Antibody variants against a bacterial putative Se/S carrier protein-like domain

This site posed a problem of mixed chemistry. Leucine, valine and proline offered greasy surface, but they lay among small hydroxyl groups and long, charged side chains, spread over a helix, strands and loops. How could an antibody cover the nonpolar parts without leaving their polar neighbors stripped of both water and partners?

The target was a putative Se/S carrier protein-like domain-containing protein from bacteria: MKVPMSVLLVYSTSHALRIEKMLKEREIPCRLVPVPRHLSSDCGTCVRFAASDSEAAKEAVDQSGIEIQGIFEV

The starting binder was an antibody Fv, with heavy and light variable domains: VH: QVQLVQSGAEVKKPGASVKVSCKASGYITKDDIINWVRQATGQGLEWMGWIFLNEDNAGYAQKFQGRVTMTRNTSISTAYMELSSLRSEDTAVYYCARFGEPGRSQYLAYWGQGTTVTVSS VL: QSVLTQPPSVSAAPGQKVTISCSGSSSDFEDTAVSWYQQLPGTAPKLLIYDNNKRPSGIPDRFSGSKSGTSATLGITGLQTGDEADYYCGTLGYDDKLTYVFGGGTKLTVL

A model of the two together, with the target as the first chain:
Amino acid sequence: MKVPMSVLLVYSTSHALRIEKMLKEREIPCRLVPVPRHLSSDCGTCVRFAASDSEAAKEAVDQSGIEIQGIFEV
Amino acid sequence: QVQLVQSGAEVKKPGASVKVSCKASGYITKDDIINWVRQATGQGLEWMGWIFLNEDNAGYAQKFQGRVTMTRNTSISTAYMELSSLRSEDTAVYYCARFGEPGRSQYLAYWGQGTTVTVSS
Amino acid sequence: QSVLTQPPSVSAAPGQKVTISCSGSSSDFEDTAVSWYQQLPGTAPKLLIYDNNKRPSGIPDRFSGSKSGTSATLGITGLQTGDEADYYCGTLGYDDKLTYVFGGGTKLTVL
């Protein structure tokens, strides 16, 4: 079975790096990947993680104050 | 043009530490990210970590966690990489490299000249 | 060894063409943007190709890149003796433990 994934869209590569580090510190496995073709963002890079982690990821981002474009299941 | 100029060669004994500097000049933004990459003689490129020039925030490759510290002095646009508890296998050329335009770049567009670190007893 | 696999060496005569492959074992490689770096003997690496197939200013069009599935390819036509170098592919975010990863490198010899 494939694991459903979500992507977190950001405004810049620097935002992506900040978020990746923050999520990994909270033990949320994640990677930086190119933005999927069907999505659009100001940055060509996004943060990808398991869809089951989307709530935890959103909570972490909200607590950090880092601005994002959104989180989308892919 | 962006230029990265690194400190000179270092010779160290096992167990010591080394600190390499990388001064950025040219077009520099608040989101500039400096990466550190090393290369042992006859070997490939090995990514070590990244640091922002304008804030105290860095990420390290797991292999170096606990031995590497990356710092910066924003006022002189300089990043530093310090590697502790040196061993002979740390003998390498150490490069700094910057991502291209911070907003949309996913590649190492600018490279320093390299700093040779030799660890010998 | 390397997360990204490249042939250790390739060779061809001046004026000919050569390709250098870079492959990942995971389907996640399809979601990456590949860059290529040239390292001439005794020098720092230099960006040659980014975003799979784009050339920075100053790189001649005899250098090209492509990517399909789990493989990326650097193509070099009109080989010159000055093209003898090590060539590395690289990508951001392919590995869980490394923000950036490089291929193992390919030594190009022009004979």
């Amino acid at each position: 079975m494939k694991v459903p994934m979500s992507v977190l869209l950001v405004y810049s590569t620097s935002h992506a790096l900040r978020i990746e580090k923050m999520l990994k510190e909270r033990e949320i496995p994640c990677r930086l990947v190119p933005v999927p073709r069907h999505l659009s963002s100001d940055c060509g890079t996004c943060v990808r993680f398991a869809a089951s982690d989307s709530e935890a990821a959103k909570e972490a981002v909200d607590q950090s104050g880092i601005e994002i474009q959104g989180i989308f299941e892919v | 043009q962006v230029q990265l100029v690194q400190s000179g060669a270092e010779v160290k004994k096992p167990g010591a530490s080394v600190k390499v500097s990388c001064k950025a000049s040219g077009y520099i933004t608040k989101d500039d990210i400096i990466n550190w990459v090393r290369q042992a003689t006859g070997q490939g490129l090995e990514w070590m970590g990244w640091i922002f020039l304008n804030e105290d925030n860095a990420g390290y490759a797991q292999k170096f966690q606990g031995r590497v510290t990356m710092t910066r002095n924003t006022s002189i646009s300089t990043a530093y990489m310090e590697l502790s508890s040196l061993r002979s296998e740390d003998t390498a050329v150490y490069y700094c490299a910057r991502f291209g335009e911070p907003g949309r770049s996913q590649y190492l567009a600018y490279w320093g000249q390299g700093t040779t670190v030799t660890v010998s007893s | 060894q390397s997360v990204l696999t490249q042939p250790p060496s390739v060779s061809a005569a001046p004026g000919q063409k050569v390709t250098i492959s870079c492959s990942g074992s995971s389907s996640d490689f399809e979601d990456t943007a590949v860059s290529w770096y040239q390292q001439l003997p005794g020098t720092a690496p230099k960006l040659l190709i980014y975003d799979n197939n784009k050339r920075p200013s100053g790189i001649p069009d005899r250098f090209s890149g492509s990517k399909s599935g789990t493989s990326a390819t650097l193509g070099i036509t009109g080989l010159q003796t000055g093209d003898e170098a090590d060539y590395y592919c690289g990508t951001l975010g392919y590995d869980d433990k490394l923000t950036y990863v490089f291929g193992g490198g390919t030594k190009l010899t022009v004979l």

All the structures and binding outcomes we will look at came from computation, and none was measured. The prefixes H: and L: mark the binder's heavy and light chains, while unprefixed residues belong to the target. Numbering runs sequentially along each chain, not by an antibody convention. Each round made its substitutions on the best design so far, the baseline.

1. We began with H:D31Y in CDR-H1 and H:S105H in CDR-H3, and this variant was predicted to perform far worse against the target than the baseline. H:Asp31 had rested against Ser14 and hydrogen bonded to it, while the backbone of H:Ser105 had bonded to Thr13. With rings replacing both small polar side chains, the binder could not be placed reliably, so its new contacts were unknown. Crowding near the start of the target helix was plausible, but neither substitution could be singled out. We kept the starting design.

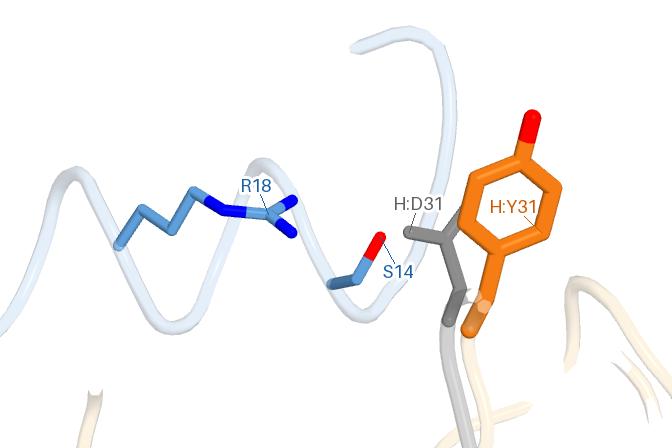
H:D31Y beside target Ser14 and Arg18, with the variant laid onto the earlier design's pose; in the close-ups, the old side chain is gray, the new one orange and target residues blue. Here and below, any dashes link polar atoms that lie close in one sampled model; the description keeps to bonds found in a majority of the models.

2. With H:Q106G in CDR-H3, predicted binding improved greatly. The glutamine had hydrogen bonded to the Gly44 backbone and to Thr45, against which it also packed. Glycine instead used its backbone to bond to Thr13, and the binder shifted. H:Phe99 settled against Thr13 and H:Gly103 bonded to it, while the light chain's salt bridges to Arg48 and the contact between H:Trp50 and Lys21 disappeared. Why would deleting a well-connected side chain help? Perhaps the extra room and flexibility let the loop's backbone approach the helix. This became the baseline.

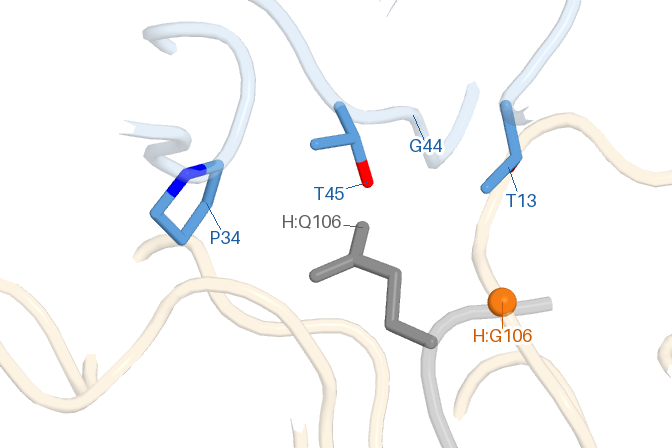
H:Q106G with target Thr13, Pro34, Gly44 and Thr45.

3. In terms of modelled binding, pairing H:P102H in CDR-H3 with L:A33G in CDR-L1 was an improvement over the baseline. The proline had made no lasting contact, and histidine only grazed Ser14. The alanine had leaned on Cys43, which glycine hardly reached. Elsewhere, backbone hydrogen bonds appeared from H:Asp31 and H:Gly103 to Ser14 and from H:Asp56 to Lys21, as some contacts with Thr13 fell away. The benefit seemed indirect and could not be assigned to either substitution. Both were carried forward.

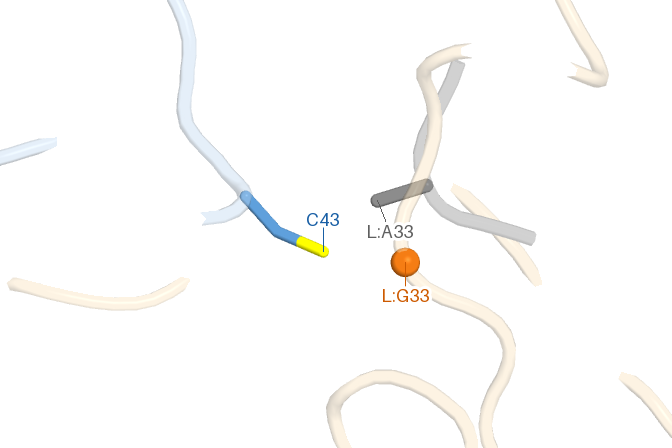
L:A33G beside target Cys43.

4. The H:F52Y variant, altered in CDR-H2, was predicted to perform far worse than the baseline. Phenylalanine had lain across Ser14, Leu17 and Arg18. Tyrosine kept that packing and added hydrogen bonds to the backbones of Ser14 and Arg18. Yet H:Asp56 lost its bond to Lys21, and H:Gly103 its bond to the Ser14 backbone. Accommodating a hydroxyl against the helix may have disturbed the wider fit, a reminder that added hydrogen bonds need not mean a net gain. Phenylalanine stayed.

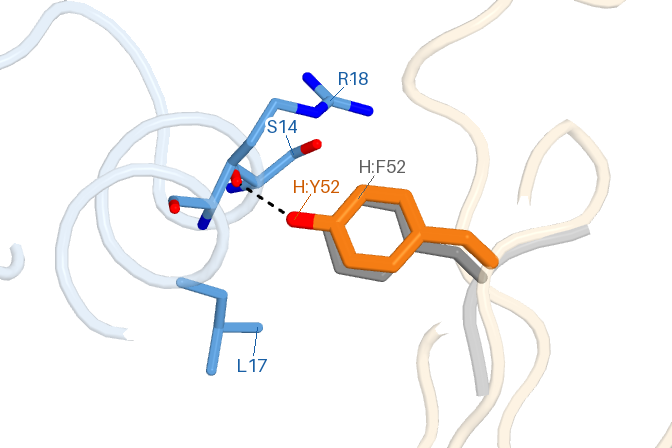
H:F52Y with target Ser14, Leu17 and Arg18.

5. With H:G103V in CDR-H3 and L:G33L in CDR-L1, computed binding weakened. The backbone of H:Gly103 had bonded to Thr13 and Ser14, whereas valine merely brushed Tyr11 and Asp42. L:Leu33 traded glycine's faint contact with Cys43 for a faint one with Gly44, and L:Asp51 came away from Cys43. Either larger side chain could have displaced its loop, and this pair could not tell us which. Neither was kept.

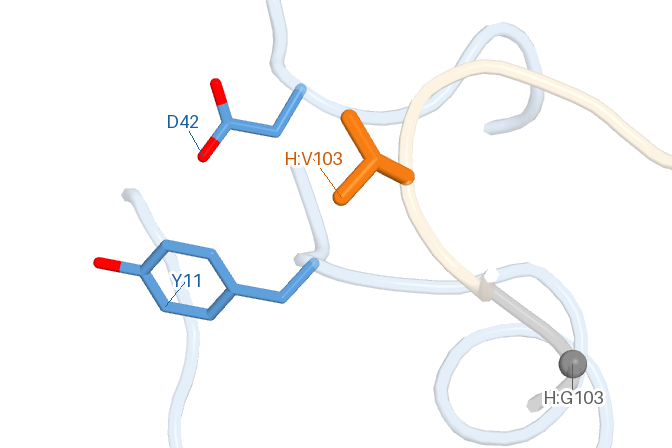
H:G103V with target Tyr11 and Asp42, the old binder laid onto the new pose.

6. For predicted binding, H:D56G in CDR-H2 was a large step backward from the baseline. Aspartate had bonded to Lys21 through its backbone, but glycine held no steady contact, and CDR-H3 also lost backbone bonds to Thr13 and Ser14. Notice that glycine still had the atoms needed to bond to Lys21. The aspartate may therefore have mattered by holding its loop in shape, and it was retained.

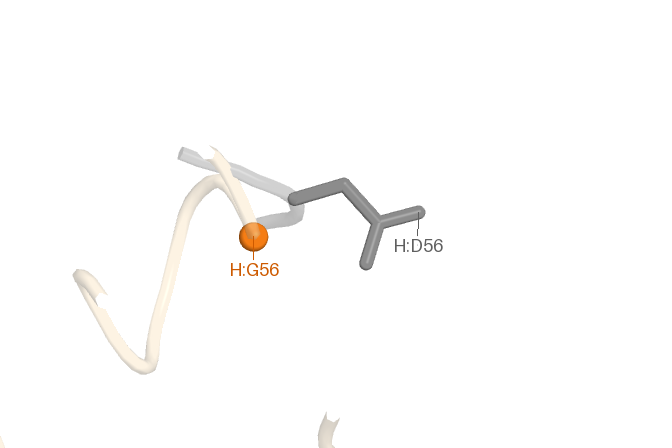
H:D56G, the old binder laid onto the new pose, with no target residue near enough to draw.

7. Against the target, the L:L98Y variant in CDR-L3 was modelled as performing far worse than the baseline. Leucine had nestled against Leu17 and Leu32, and so did tyrosine, so the local partners did not explain the drop. Farther away, H:Arg104 moved against Val10 and Tyr11, and CDR-H3 gave up backbone bonds to Thr13 and Ser14. The longer, polar-tipped ring may have fitted this nonpolar patch only at a cost elsewhere. Leucine stayed.

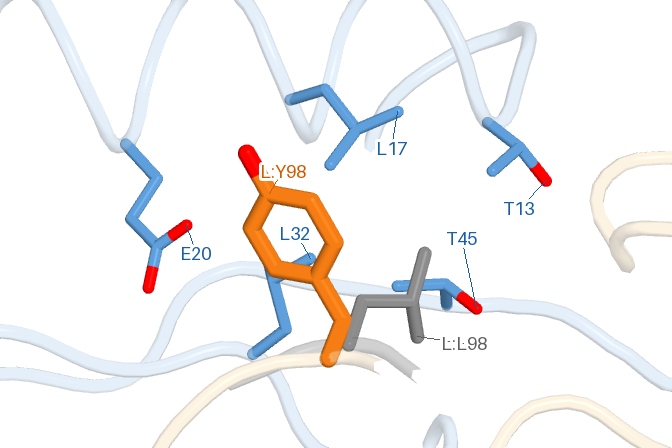
L:L98Y among target Thr13, Leu17, Glu20, Leu32 and Thr45.

8. With L:Y94W, also in CDR-L3, predicted binding weakened. Tyrosine had stretched along Leu32, Val33, Pro34 and Thr45, with a backbone bond to Arg31 and a side-chain bond to Thr45. Tryptophan preserved everything there except the bond to Thr45, while H:Gly103 lost its bonds to Thr13 and Ser14. The missing hydroxyl, the wider ring or both could have been responsible. The baseline stood.

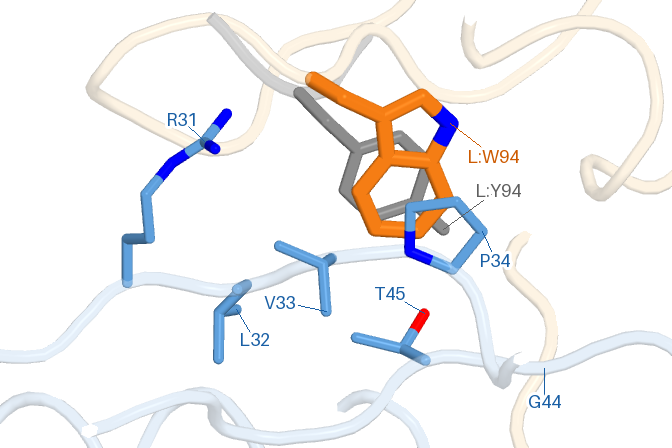
L:Y94W with target Arg31, Leu32, Val33, Pro34, Gly44 and Thr45.

9. In terms of computed binding, H:N54P in CDR-H2 was a step backward. Asparagine had only skimmed Arg18, and proline made no consistent contact, so little was lost directly. Proline restricts the backbone and lacks an amide hydrogen, which might have reshaped the loop and contributed to the loss of CDR-H3 bonds to Thr13 and Ser14. We kept asparagine.

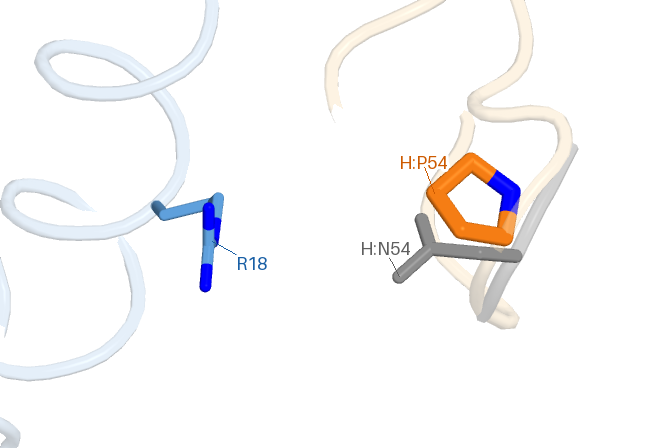
H:N54P near target Arg18.

10. Carrying L:G33L alone, the next variant was predicted to perform worse than the baseline. Again a glancing contact with Cys43 became a glancing contact with Gly44. The binder shifted, with H:Arg104 bonding to the backbones of Ser41 and Gly44 while heavy-chain backbone bonds to Thr13, Ser14 and Lys21 were lost or rearranged. Leucine was thus unfavorable by itself, probably through its bulk, which left the role of valine in round 5 unresolved. Glycine remained.

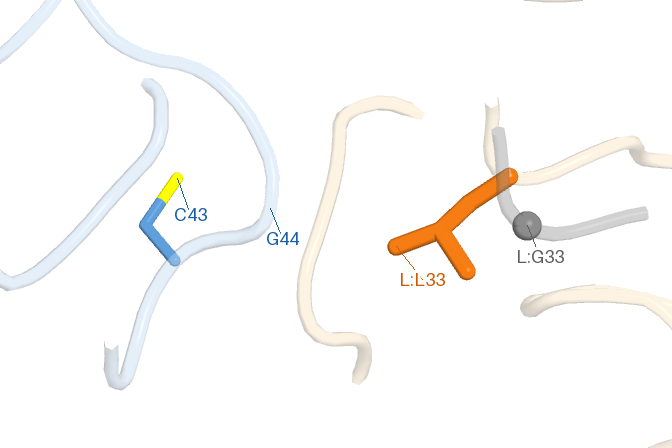
L:G33L beside target Cys43 and Gly44.

11. With L:T32V in CDR-L1, modelled binding held steady. Threonine and valine both sat against Pro34. They have nearly the same branched shape, so this contact apparently depended little on the hydroxyl. With no clear gain, the baseline kept threonine.

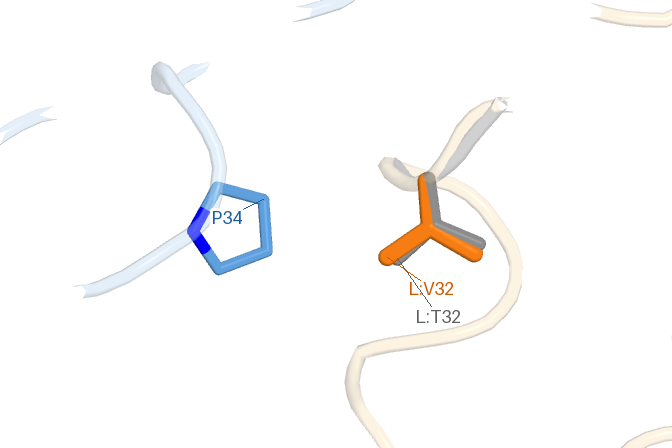
L:T32V beside target Pro34.

12. For expected binding, H:G106Y in CDR-H3 was a major step backward from the baseline. Glycine had by now been in only light contact with Thr13, and tyrosine did no more than brush Leu32. The binder moved, and H:Gly103 lost its bonds to Thr13 and Ser14. Glutamine and tyrosine had now both fared much worse than glycine, suggesting that this position needed its small size or backbone freedom. The substitution was dropped.

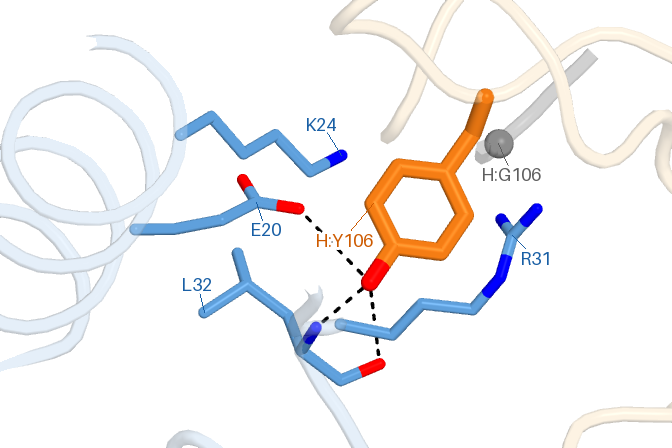
H:G106Y with target Glu20, Lys24, Arg31 and Leu32, the old binder laid onto the new pose.

13. The H:G100E variant, again in CDR-H3, was predicted to perform better than the baseline. Neither glycine nor glutamate touched the target steadily, but the neighbors changed partners. H:Phe99 returned to Thr13, and H:Glu101 packed against Ser12 and bonded to the Thr13 backbone. Meanwhile H:Gly103 released Thr13 and Ser14. Similar losses had accompanied several poorer variants, so those particular bonds seemed dispensable when the loop could engage the helix another way. The glutamate probably acted through loop shape, and it joined the baseline.

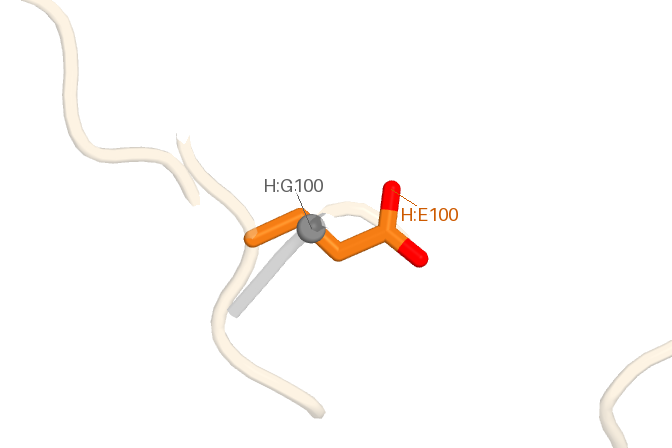
H:G100E, with no target residue near enough to draw.

14. With H:E55D in CDR-H2 and L:Y94V in CDR-L3, predicted binding weakened sharply. The shorter aspartate kept the salt bridge to Arg18 but lost glutamate's packing against it. Valine still met Leu32, Val33 and Pro34, but neither packed against Thr45 nor bonded to it. Both positions had lost reach, and their effects could not be separated, although the missing Thr45 bond echoed round 8. Neither substitution was kept.

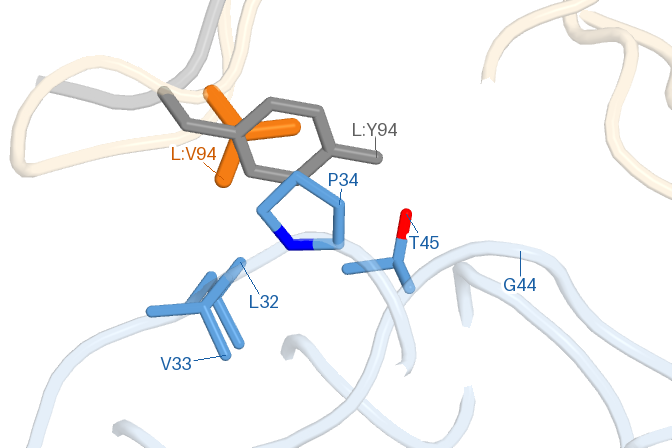
L:Y94V with target Leu32, Val33, Pro34, Gly44 and Thr45.

15. In terms of computed binding, H:D31Y alone was neither a gain nor a loss relative to the baseline. Tyrosine preserved this CDR-H1 position's packing and backbone bond with Ser14. It gave up the salt bridge to Arg18, and H:Lys30 lost its bond to that residue, but new packing on His15 may have compensated. This cast suspicion on H:S105H in round 1, without proving the case, since the baseline had changed. Aspartate stayed.

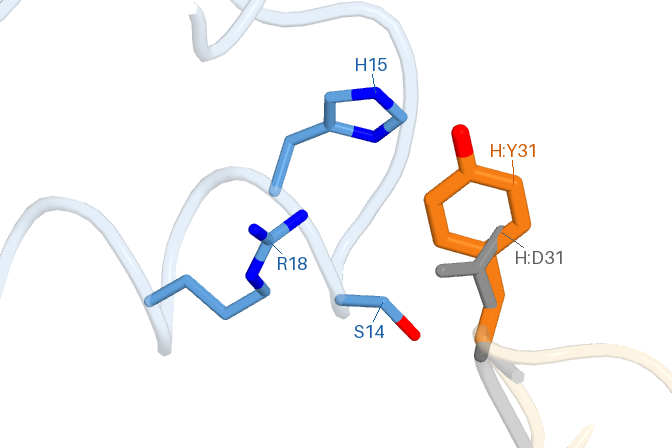
H:D31Y with target Ser14, His15 and Arg18.

The best design overall came from round 13. It carried H:G100E, H:P102H, H:Q106G and L:A33G, had a confidently modelled interface, and was predicted to bind far better than the start.

Its sequence was: VH: QVQLVQSGAEVKKPGASVKVSCKASGYITKDDIINWVRQATGQGLEWMGWIFLNEDNAGYAQKFQGRVTMTRNTSISTAYMELSSLRSEDTAVYYCARFEEHGRSGYLAYWGQGTTVTVSS VL: QSVLTQPPSVSAAPGQKVTISCSGSSSDFEDTGVSWYQQLPGTAPKLLIYDNNKRPSGIPDRFSGSKSGTSATLGITGLQTGDEADYYCGTLGYDDKLTYVFGGGTKLTVL

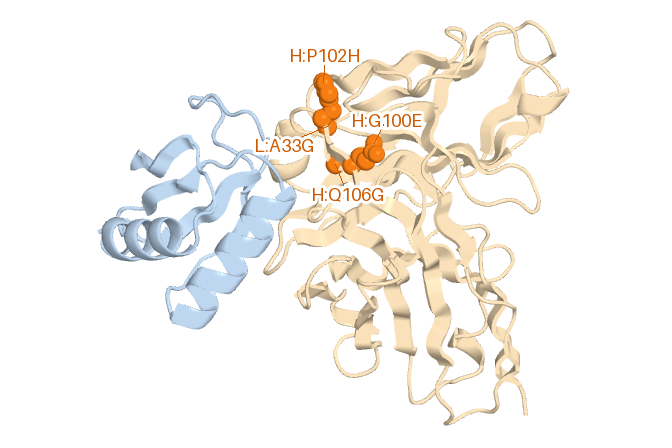
The whole final complex, with the target in pale blue, the binder in pale orange and side chains that differ from the start as orange spheres.

So what did this target want? Along its helix, the predictions favored nonpolar packing with acidic edges. H:Phe52 covered Ser14, Leu17 and Arg18, H:Trp50 met Leu17, and L:Leu98 bridged Leu17 and Leu32. H:Glu55 and H:Asp31 paired with Arg18, though tyrosine served about as well in place of H:Asp31. Across Leu32 to Pro34, they favored L:Tyr94, a ring whose hydroxyl reached Thr45, with either threonine or valine at L:32. Nearby, L:Asp31 supplied an acid for Arg37.

The predictions also favored residues that seemed to shape the loops: glycine at H:106, little bulk at L:33, glutamate at H:100, and the original H:Asn54 and H:Asp56. In that setting, H:Phe99 and H:Glu101 engaged Thr13, and the H:Gly103 backbone met Gly44. What they argued against was tyrosine at H:52 or L:98, tryptophan at L:94, proline at H:54, glycine at H:56, and large side chains at H:106 or L:33.